Designing a minibinder against a DUF4911 domain protein

The target was a DUF4911 domain-containing protein from unclassified Bdellovibrionales.

Target sequence, possibly one domain of the protein: MVSAIKKIIRVRKEDSAYVYFILESYEGITSYSTLDHRSGALYRDLELSIPPDFLSETEALLERLGDLVHELPAGAGDSAASGSG

Starting minibinder, 81 residues: SVEEARRRFREQARRQLRRLRREIGDPEAFLREVERLADSAGGRVFPRLLDMYSEEEARELAEILKRAFVEVAREILEAEQ

The predicted pose of the binder on its target:
Amino acid sequence: MVSAIKKIIRVRKEDSAYVYFILESYEGITSYSTLDHRSGALYRDLELSIPPDFLSETEALLERLGDLVHELPAGAGDSAASGSG
Amino acid sequence: SVEEARRRFREQARRQLRRLRREIGDPEAFLREVERLADSAGGRVFPRLLDMYSEEEARELAEILKRAFVEVAREILEAEQ
């Protein structure tokens, strides 16, 4: 059994519609969900769940998105650190 | 607002589609690929927009973004003349 690869990306709130559109335009390369954020946050964090067979394609897409997306370190979405700000 | 979201979307689409334009040299093939991407996204982006928009706004916006993506591609080709 092979687990999906997790990545967390941060995008500006006003750019979320574009990023959602692009992720949905490349059908099946990744799934994603919007992580919790504080009320009024000017950003959205998306957790990507990437099938290993599509890792290269997903990484290429993130690279094309460029400075629109900021990949967060592996510990950034740690639920044990929730509430720390 | 829907209008602000459309404007921001077009700015980012222009950057992305200029990169795709360099990868696809045939202008007709470029436009067909853009249309295919927009068709693929069009119905599936709606539930994602509910994060920030009402149901009616999200439906409207999904169609607006689909059209805008293709419009930007045409603008890129037109600018090359």
């Amino acid at each position: 059994m092979v687990s999906a690869i997790k990545k967390i990306i941060r995008v500006r709130k006003e750019d979320s519609a574009y990023v959602y559109f692009i992720l949905e335009s490349y059908e099946g390369i990744t799934s994603y969900s919007t992580l919790d954020h504080r009320s009024g946050a000017l950003y959205r964090d998306l957790e990507l769940s990437i099938p290993p067979d599509f890792l290269s394609e997903t990484e290429a897409l993130l690279e094309r998105l460029g400075d629109l997306v900021h990949e967060l370190p592996a510990g950034a979405g740690d639920s044990a650190a929730s509430g720390s700000g | 607002s829907v209008e602000e979201a459309r404007r921001r979307f077009r700015e980012q689409a222009r950057r992305q589609l200029r990169r795709l334009r360099r990868e696809i040299g045939d202008p007709e093939a470029f436009l067909r690929e853009v249309e295919r991407l927009a068709d693929s996204a069009g119905g599936r982006v709606f539930p994602r927009l509910l994060d920030m928009y009402s149901e009616e706004e999200a439906r409207e916006l999904a169609e607006i973004l689909k059209r805008a993506f293709v419009e930007v591609a045409r603008e890129i080709l037109e600018a090359e003349q």

Every structure and outcome below was computed rather than measured, so the effects are plausible predictions that remain unverified.

Round 1. The first substitutions, A41L+R48W, were both in the binder's second helix. A41 rested against target F21, E24 and S25, while R48 packed against target Y20 and Y32, hydrogen-bonded to Y32 and formed a salt bridge with E24. The pair ranked lower than the starting design, which remained the parent. The binder docked differently, with L41 on target Y18 and W48 hydrogen-bonded to Y18 among target I22, Y26, L61, R64 and L65. Losing the arginine's polar contacts may have released the original pose, but the two changes could not be separated.

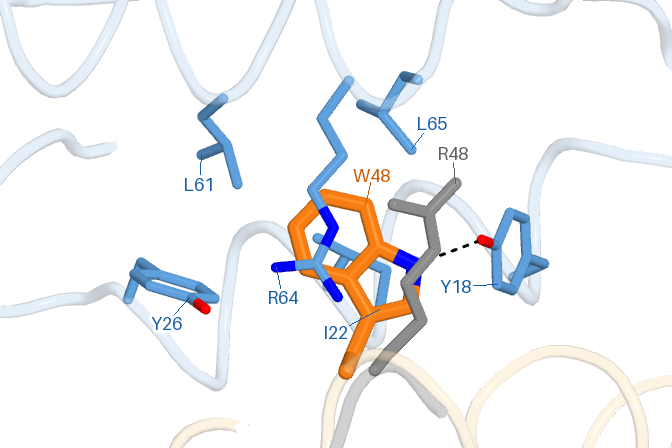
R48W with target Y18, I22, Y26, L61, R64 and L65, the old binder overlaid on the new pose, showing the old side chain in gray, the new one in orange and target residues in blue. Only one of the repeated predictions is pictured each time, with dashes for its possible hydrogen bonds; the description keeps to bonds found in a majority of the models.

Round 2. L37I+R44H altered two other positions on that helix. Binder L37 lay against target S25 and Y26, and binder R44 made salt bridges with target E24 and E27. Together the substitutions were predicted to be deleterious. I37 reached only S25, H44 touched E24 without either salt bridge, and binder A41 lost its contact with E24. Histidine is shorter than arginine and mostly uncharged, so it probably suited this acidic patch less well, though the lost Y26 contact could also have mattered.

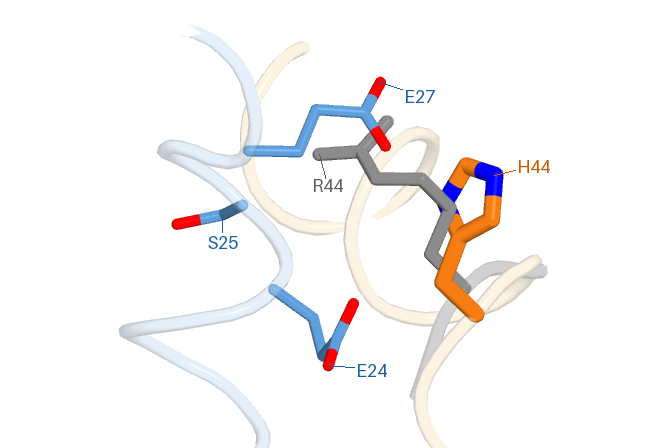
Binder substitution R44H beside target E24, S25 and E27.

Round 3. Next came A38Y+A41E. In the parent, A38 only grazed target F21, whereas A41 sat against F21, E24 and S25. This variant ranked lower. Y38 now packed against F21, and E41 touched F21 and S25 but no longer E24. The binder also shifted: its V2 met target E14 and its A5 met target D15 and Y18, while its R8 left E14 and its Q12 left Y18. A carboxylate near the acidic E24 was a plausible liability, as was the tyrosine's bulk.

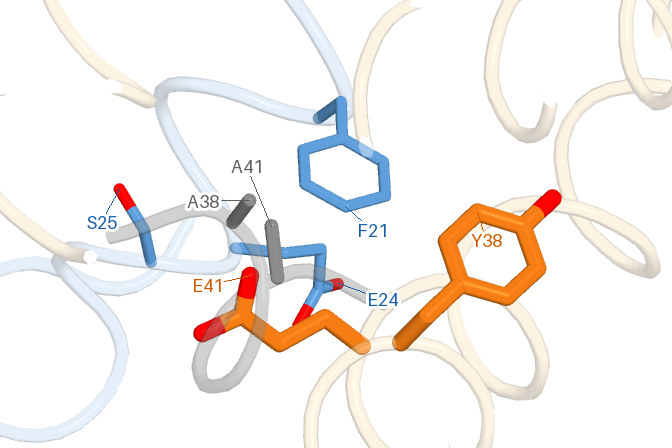
A38Y+A41E with target F21, E24 and S25.

Round 4. A38L changed only the alanine at the fringe of target F21. The prediction was that it would be damaging. The binder adopted a different pose, in which L38 merely brushed target Y18. A residue with little target contact can still matter through its size, and the original arrangement may have had too little room for leucine.

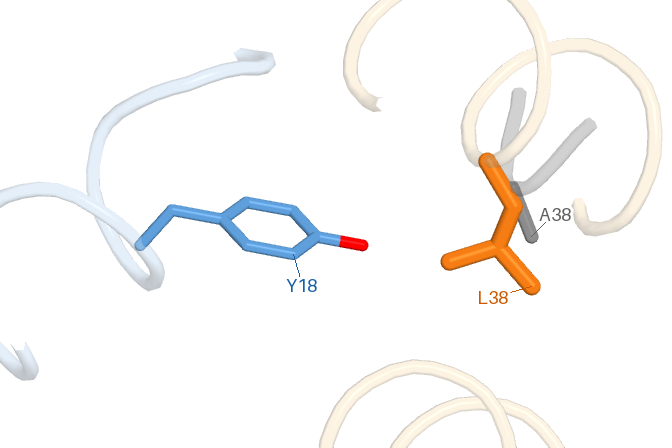
A38L near target Y18, with the two binders superimposed.

Round 5. In the first helix, F9I replaced a ring that lay against target Y18 and F21. The design ranked far lower than the parent. I9 hardly reached Y18, and although binder L65 gained contacts with target A17 and Y18, salt bridges from binder R8 to target E14 and from binder D51 to target R44 disappeared. The shorter, branched isoleucine probably could not cover the two target rings as a flat phenyl group did.

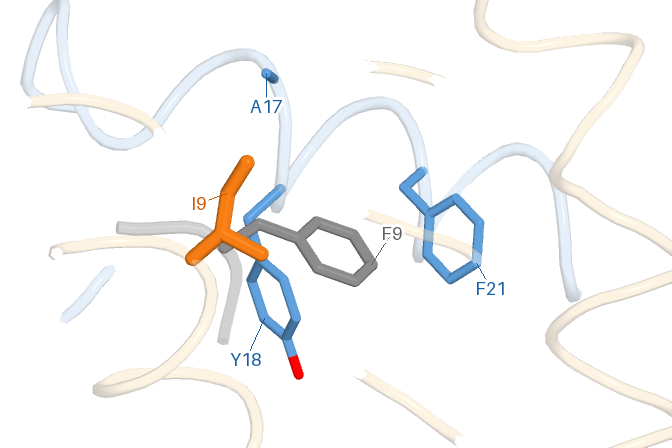
F9I with target A17, Y18 and F21.

Round 6. R48F put an aromatic ring in place of the arginine that engaged target Y20, E24 and Y32. It was predicted to be strongly deleterious. The binder could not be placed reliably, so there were no new contacts to interpret. Phenylalanine might mimic the packing of arginine's hydrocarbon stem, but its side chain offers neither a charge nor a hydrogen-bond donor, and those were likely needed here.

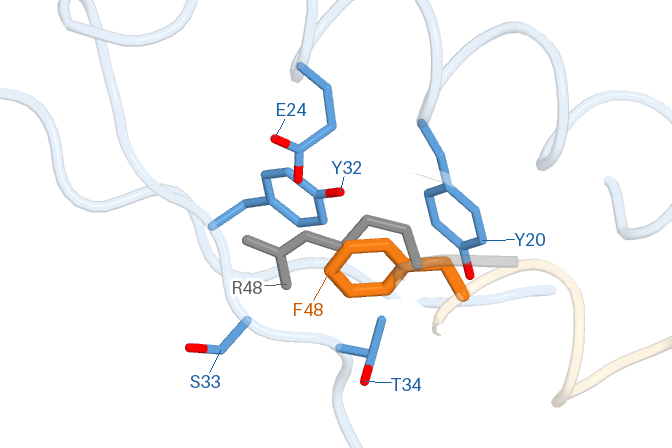
R48F with target Y20, E24, Y32, S33 and T34.

Round 7. With A38V, the alanine that skimmed target F21 became a valine. This ranked far below the parent, and the docking arrangement was left uncertain. Valine branches close to the backbone and favors helices less than alanine or leucine does, which may explain why it fared worse than A38L. Every larger residue tried here appeared in a lower-ranking design, suggesting a preference for a small side chain.

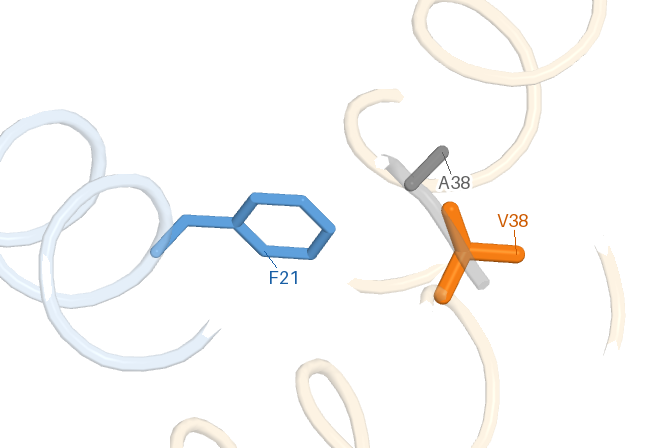
A38V next to target F21.

Round 8. A41R lengthened the side chain facing target F21, E24 and S25 and gave it a positive charge. The substitution was predicted to be highly advantageous, and this design became the parent. R41 packed against the same residues, while the binder shifted to bring its V2 onto target E14 and its A5 onto D15 and Y18. Binder R8 and Q12 gave up E14 and Y18, respectively. A similar shift had occurred in round 3, so movement alone was unlikely to explain the gain. Arginine's long stem and its charge near E24 probably suited the site, although no salt bridge was modelled for it.

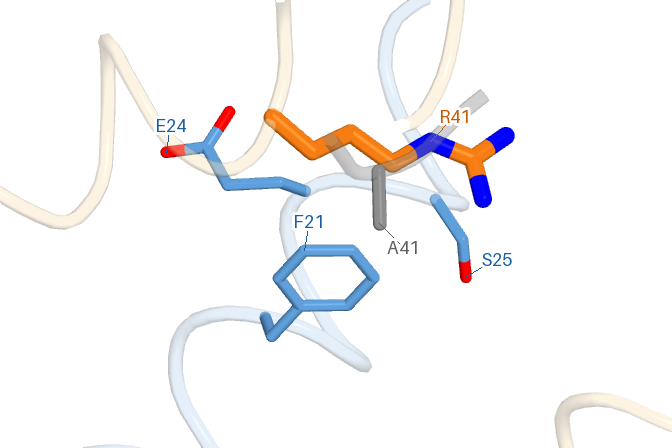
A41R with target F21, E24 and S25.

Round 9. In the new parent, binder Q16 hydrogen-bonded to target S25, and Q16L exchanged its amide for a nonpolar side chain. The variant ranked much lower. No dependable pose emerged. Leucine's side chain cannot make that hydrogen bond, which may have helped hold the first helix in its shifted position.

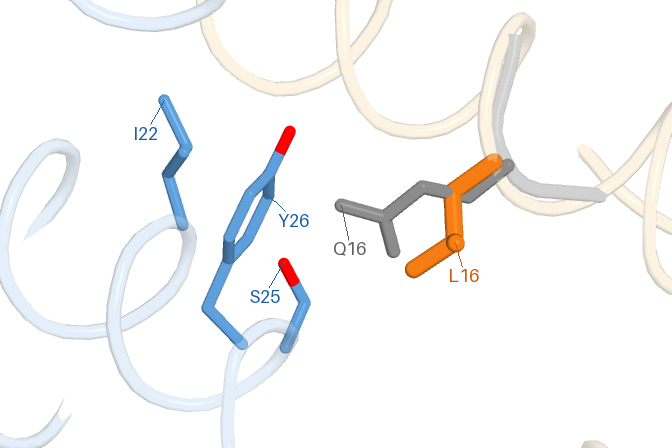
Q16L with target I22, S25 and Y26, the variant superimposed on the parent's pose.

Round 10. A5M enlarged a small binder residue nestled against target D15, Y18 and L68. It was predicted to be severely damaging. M5 touched the same target residues, so the contacts did not explain the drop. One possibility is that alanine let the helix approach more closely than methionine could without strain.

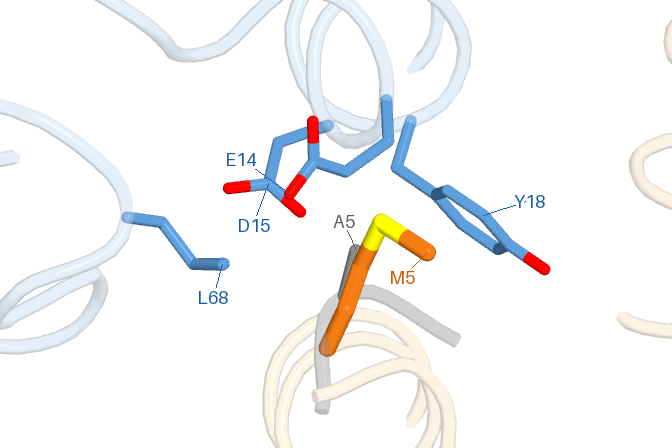
A5M among target E14, D15, Y18 and L68.

Round 11. Near the binder's amino terminus, V2W replaced a valine that leaned on target E14. The result ranked lower than the parent. W2 lay against target Y18 instead. Binder A5 and L65 already contacted that tyrosine, so the large ring may have added little there while sacrificing the contact with E14.

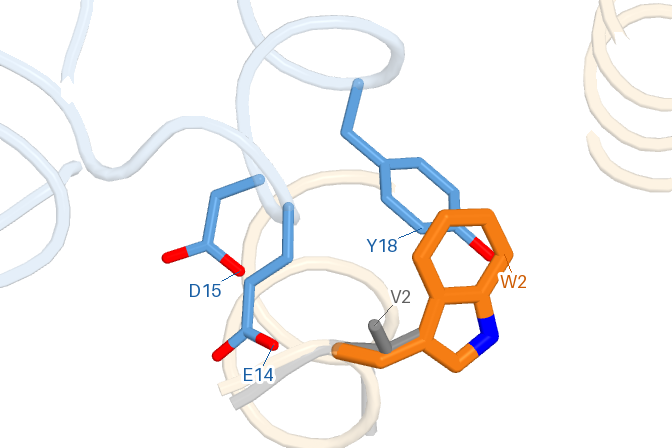
V2W with target E14, D15 and Y18.

Round 12. L49W+D51S changed the end of the second helix and the loop after it. L49 had packed against target A17 and Y20, and D51 had formed a salt bridge with target R44. The combination was predicted to be strongly deleterious, and it yielded no trustworthy placement of the binder. Tryptophan may have overfilled the space beside A17, and serine could not supply aspartate's charge. Either or both could have been responsible.

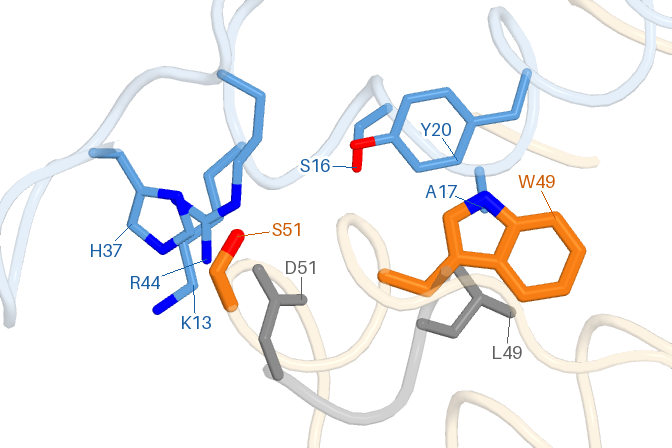
L49W+D51S with target K13, S16, A17, Y20, H37 and R44, the variant superimposed on the parent's pose.

Round 13. On the third helix, L65F altered the binder leucine that contacted target A17, Y18 and F21. This design ranked far lower. F65 kept those partners, but binder R48 lost its salt bridge to target E24 and binder F69 came away from target F21. The larger, stiffer ring seemed to fit only at the expense of other parts of the interface.

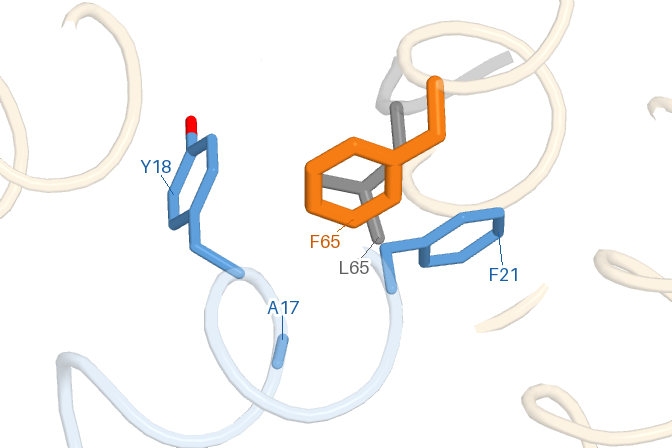
Binder substitution L65F with target A17, Y18 and F21.

Round 14. R41S+L65H combined changes on two helices. R41 had lain across target F21, E24 and S25, and binder L65 against target A17, Y18 and F21. The pair was predicted to be damaging. In a different pose, S41 sat just within reach of target E14 and D15, while H65 packed against Y18 and hydrogen-bonded to it. Both positions had left F21, suggesting that these polar replacements did not sustain the packing around that ring, though neither was tested alone.

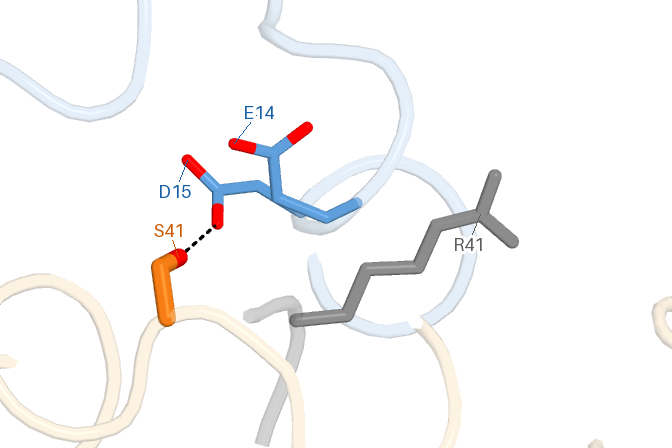
R41S near target E14 and D15, with the two binders superimposed.

Round 15. R48E reversed the charge of the residue that paired with target E24, packed against Y20 and Y32, and hydrogen-bonded to Y32. It ranked much lower than the parent. E48 retained the tyrosine contacts and a hydrogen bond to Y32, and it added target T34, but its negative charge now sat close to E24. The first helix slid back, restoring the earlier contacts of binder R8 and Q12 and losing those that V2 and A5 had gained. With so much local packing preserved, trading attraction for repulsion was the likeliest cause.

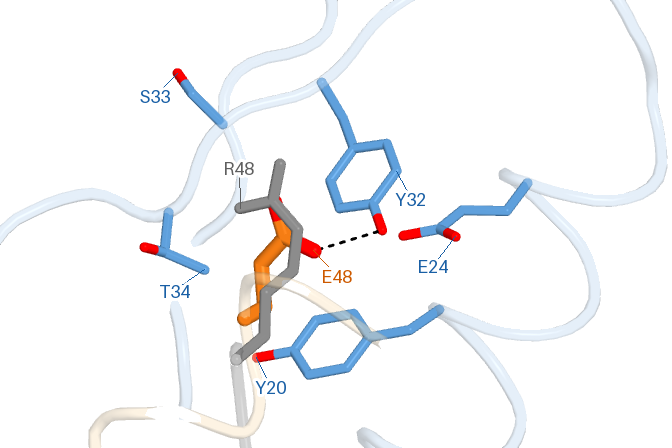
R48E with target Y20, E24, Y32, S33 and T34.

Round 16. R41Y placed a tyrosine where arginine met target F21, E24 and S25. The change was predicted to be deleterious. Y41 kept all of those neighbors, and binder Q16 gained a hydrogen bond to the backbone of target S25. Since the contacts showed no obvious loss, the missing positive charge near E24 was a reasonable suspect.

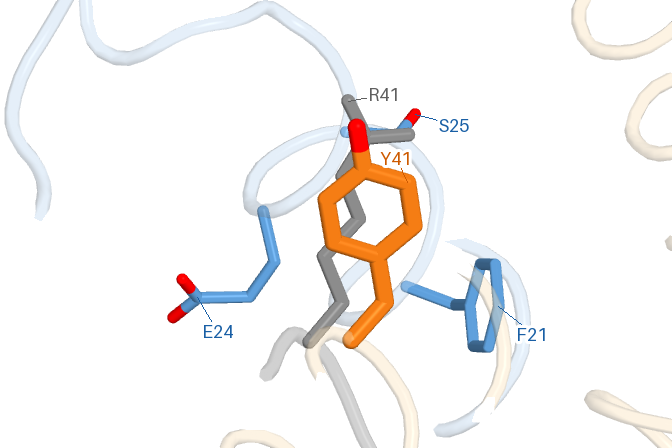
R41Y beside target F21, E24 and S25.

Round 17. R41I swapped the same arginine, still lying over target F21, E24 and S25, for isoleucine. The variant ranked far lower, and its position on the target could not be established. Isoleucine lacks arginine's charge and the reach and polar tip of either arginine or tyrosine. Those differences, along with its branching beside the helix backbone, may account for the larger penalty.

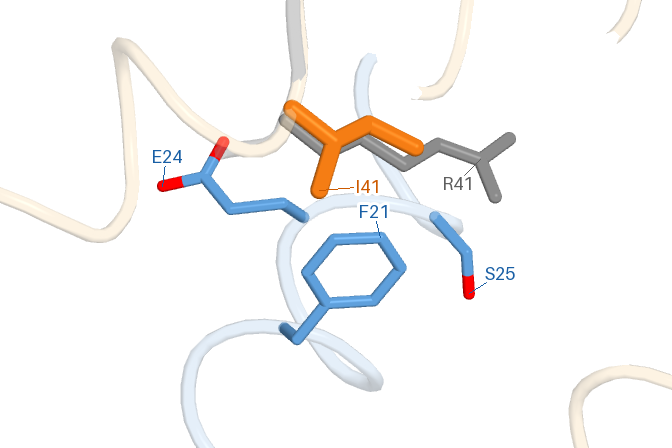
R41I with target F21, E24 and S25, the variant superimposed on the parent's pose.

Round 18. R8Q+F69Y modified the first and third helices. In the parent, R8 hydrogen-bonded to the backbone of target R64 and L65 and packed against target L65 and L68, while F69 touched target F21. The pair was predicted to be beneficial and was carried forward. Q8 kept the packing and the hydrogen bond to R64, though not the one to L65, and Y69 stayed on F21. Removing a positive charge near target R64 may have helped, but the contacts offered no clear explanation, and neither substitution could be credited alone.

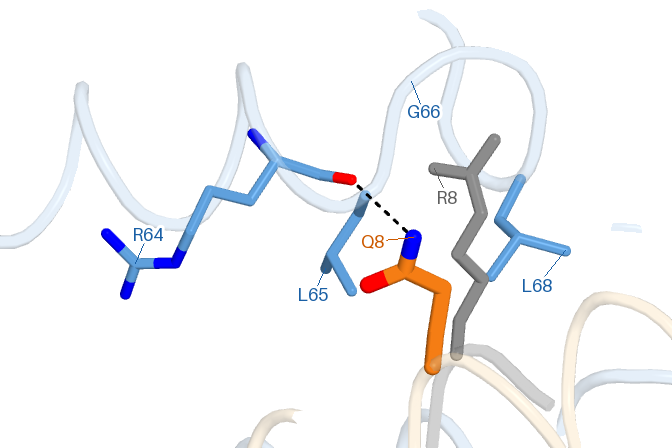
R8Q with target R64, L65, G66 and L68.

The best design overall came from round 18. It carried R8Q+A41R+F69Y, ranked far higher than the starting design and had a confidently predicted interface.

Final sequence: SVEEARRQFREQARRQLRRLRREIGDPEAFLREVERLADSRGGRVFPRLLDMYSEEEARELAEILKRAYVEVAREILEAEQ

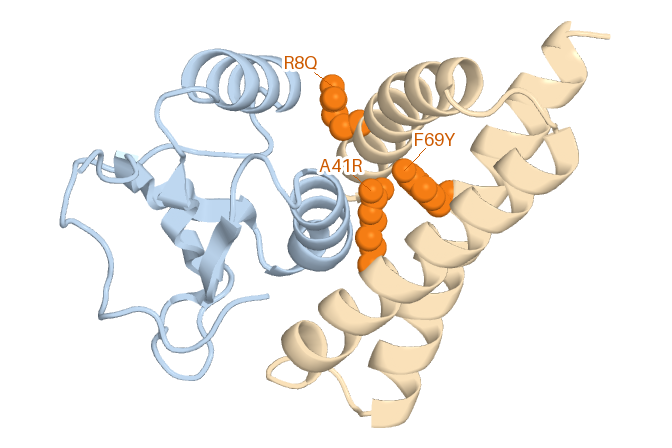
The whole final complex, with the target in pale blue, the binder in pale orange and the side chains that differ from the start as orange spheres.

Taken together, the predictions favored a binder that covered target A17, Y18, Y20 and F21 with closely fitted, largely nonpolar side chains. Binder F9, V45, L49, L65 and Y69 did this in the final model. Shape mattered: position 9 preferred phenylalanine to isoleucine, whereas position 65 preferred leucine to phenylalanine. Small residues were favored nearby, with valine at binder position 2 and alanine at 5 and 38.

Along the acidic patch at target E24 and E27, the predictions favored long, positively charged side chains at binder positions 41, 44 and 48. The evidence was clearest for the arginines at 41 and 48, which were varied individually. Polar contacts completed the rim, with binder Q16 bonding to target S25, binder Q8 to the backbone of target R64, and binder D51 to target R44, although only Q16 among these was changed alone.

The predictions argued against acidic residues facing target E24, uncharged replacements for those arginines, a nonpolar residue at binder position 16, and extra bulk at positions 2, 5, 38 and 65.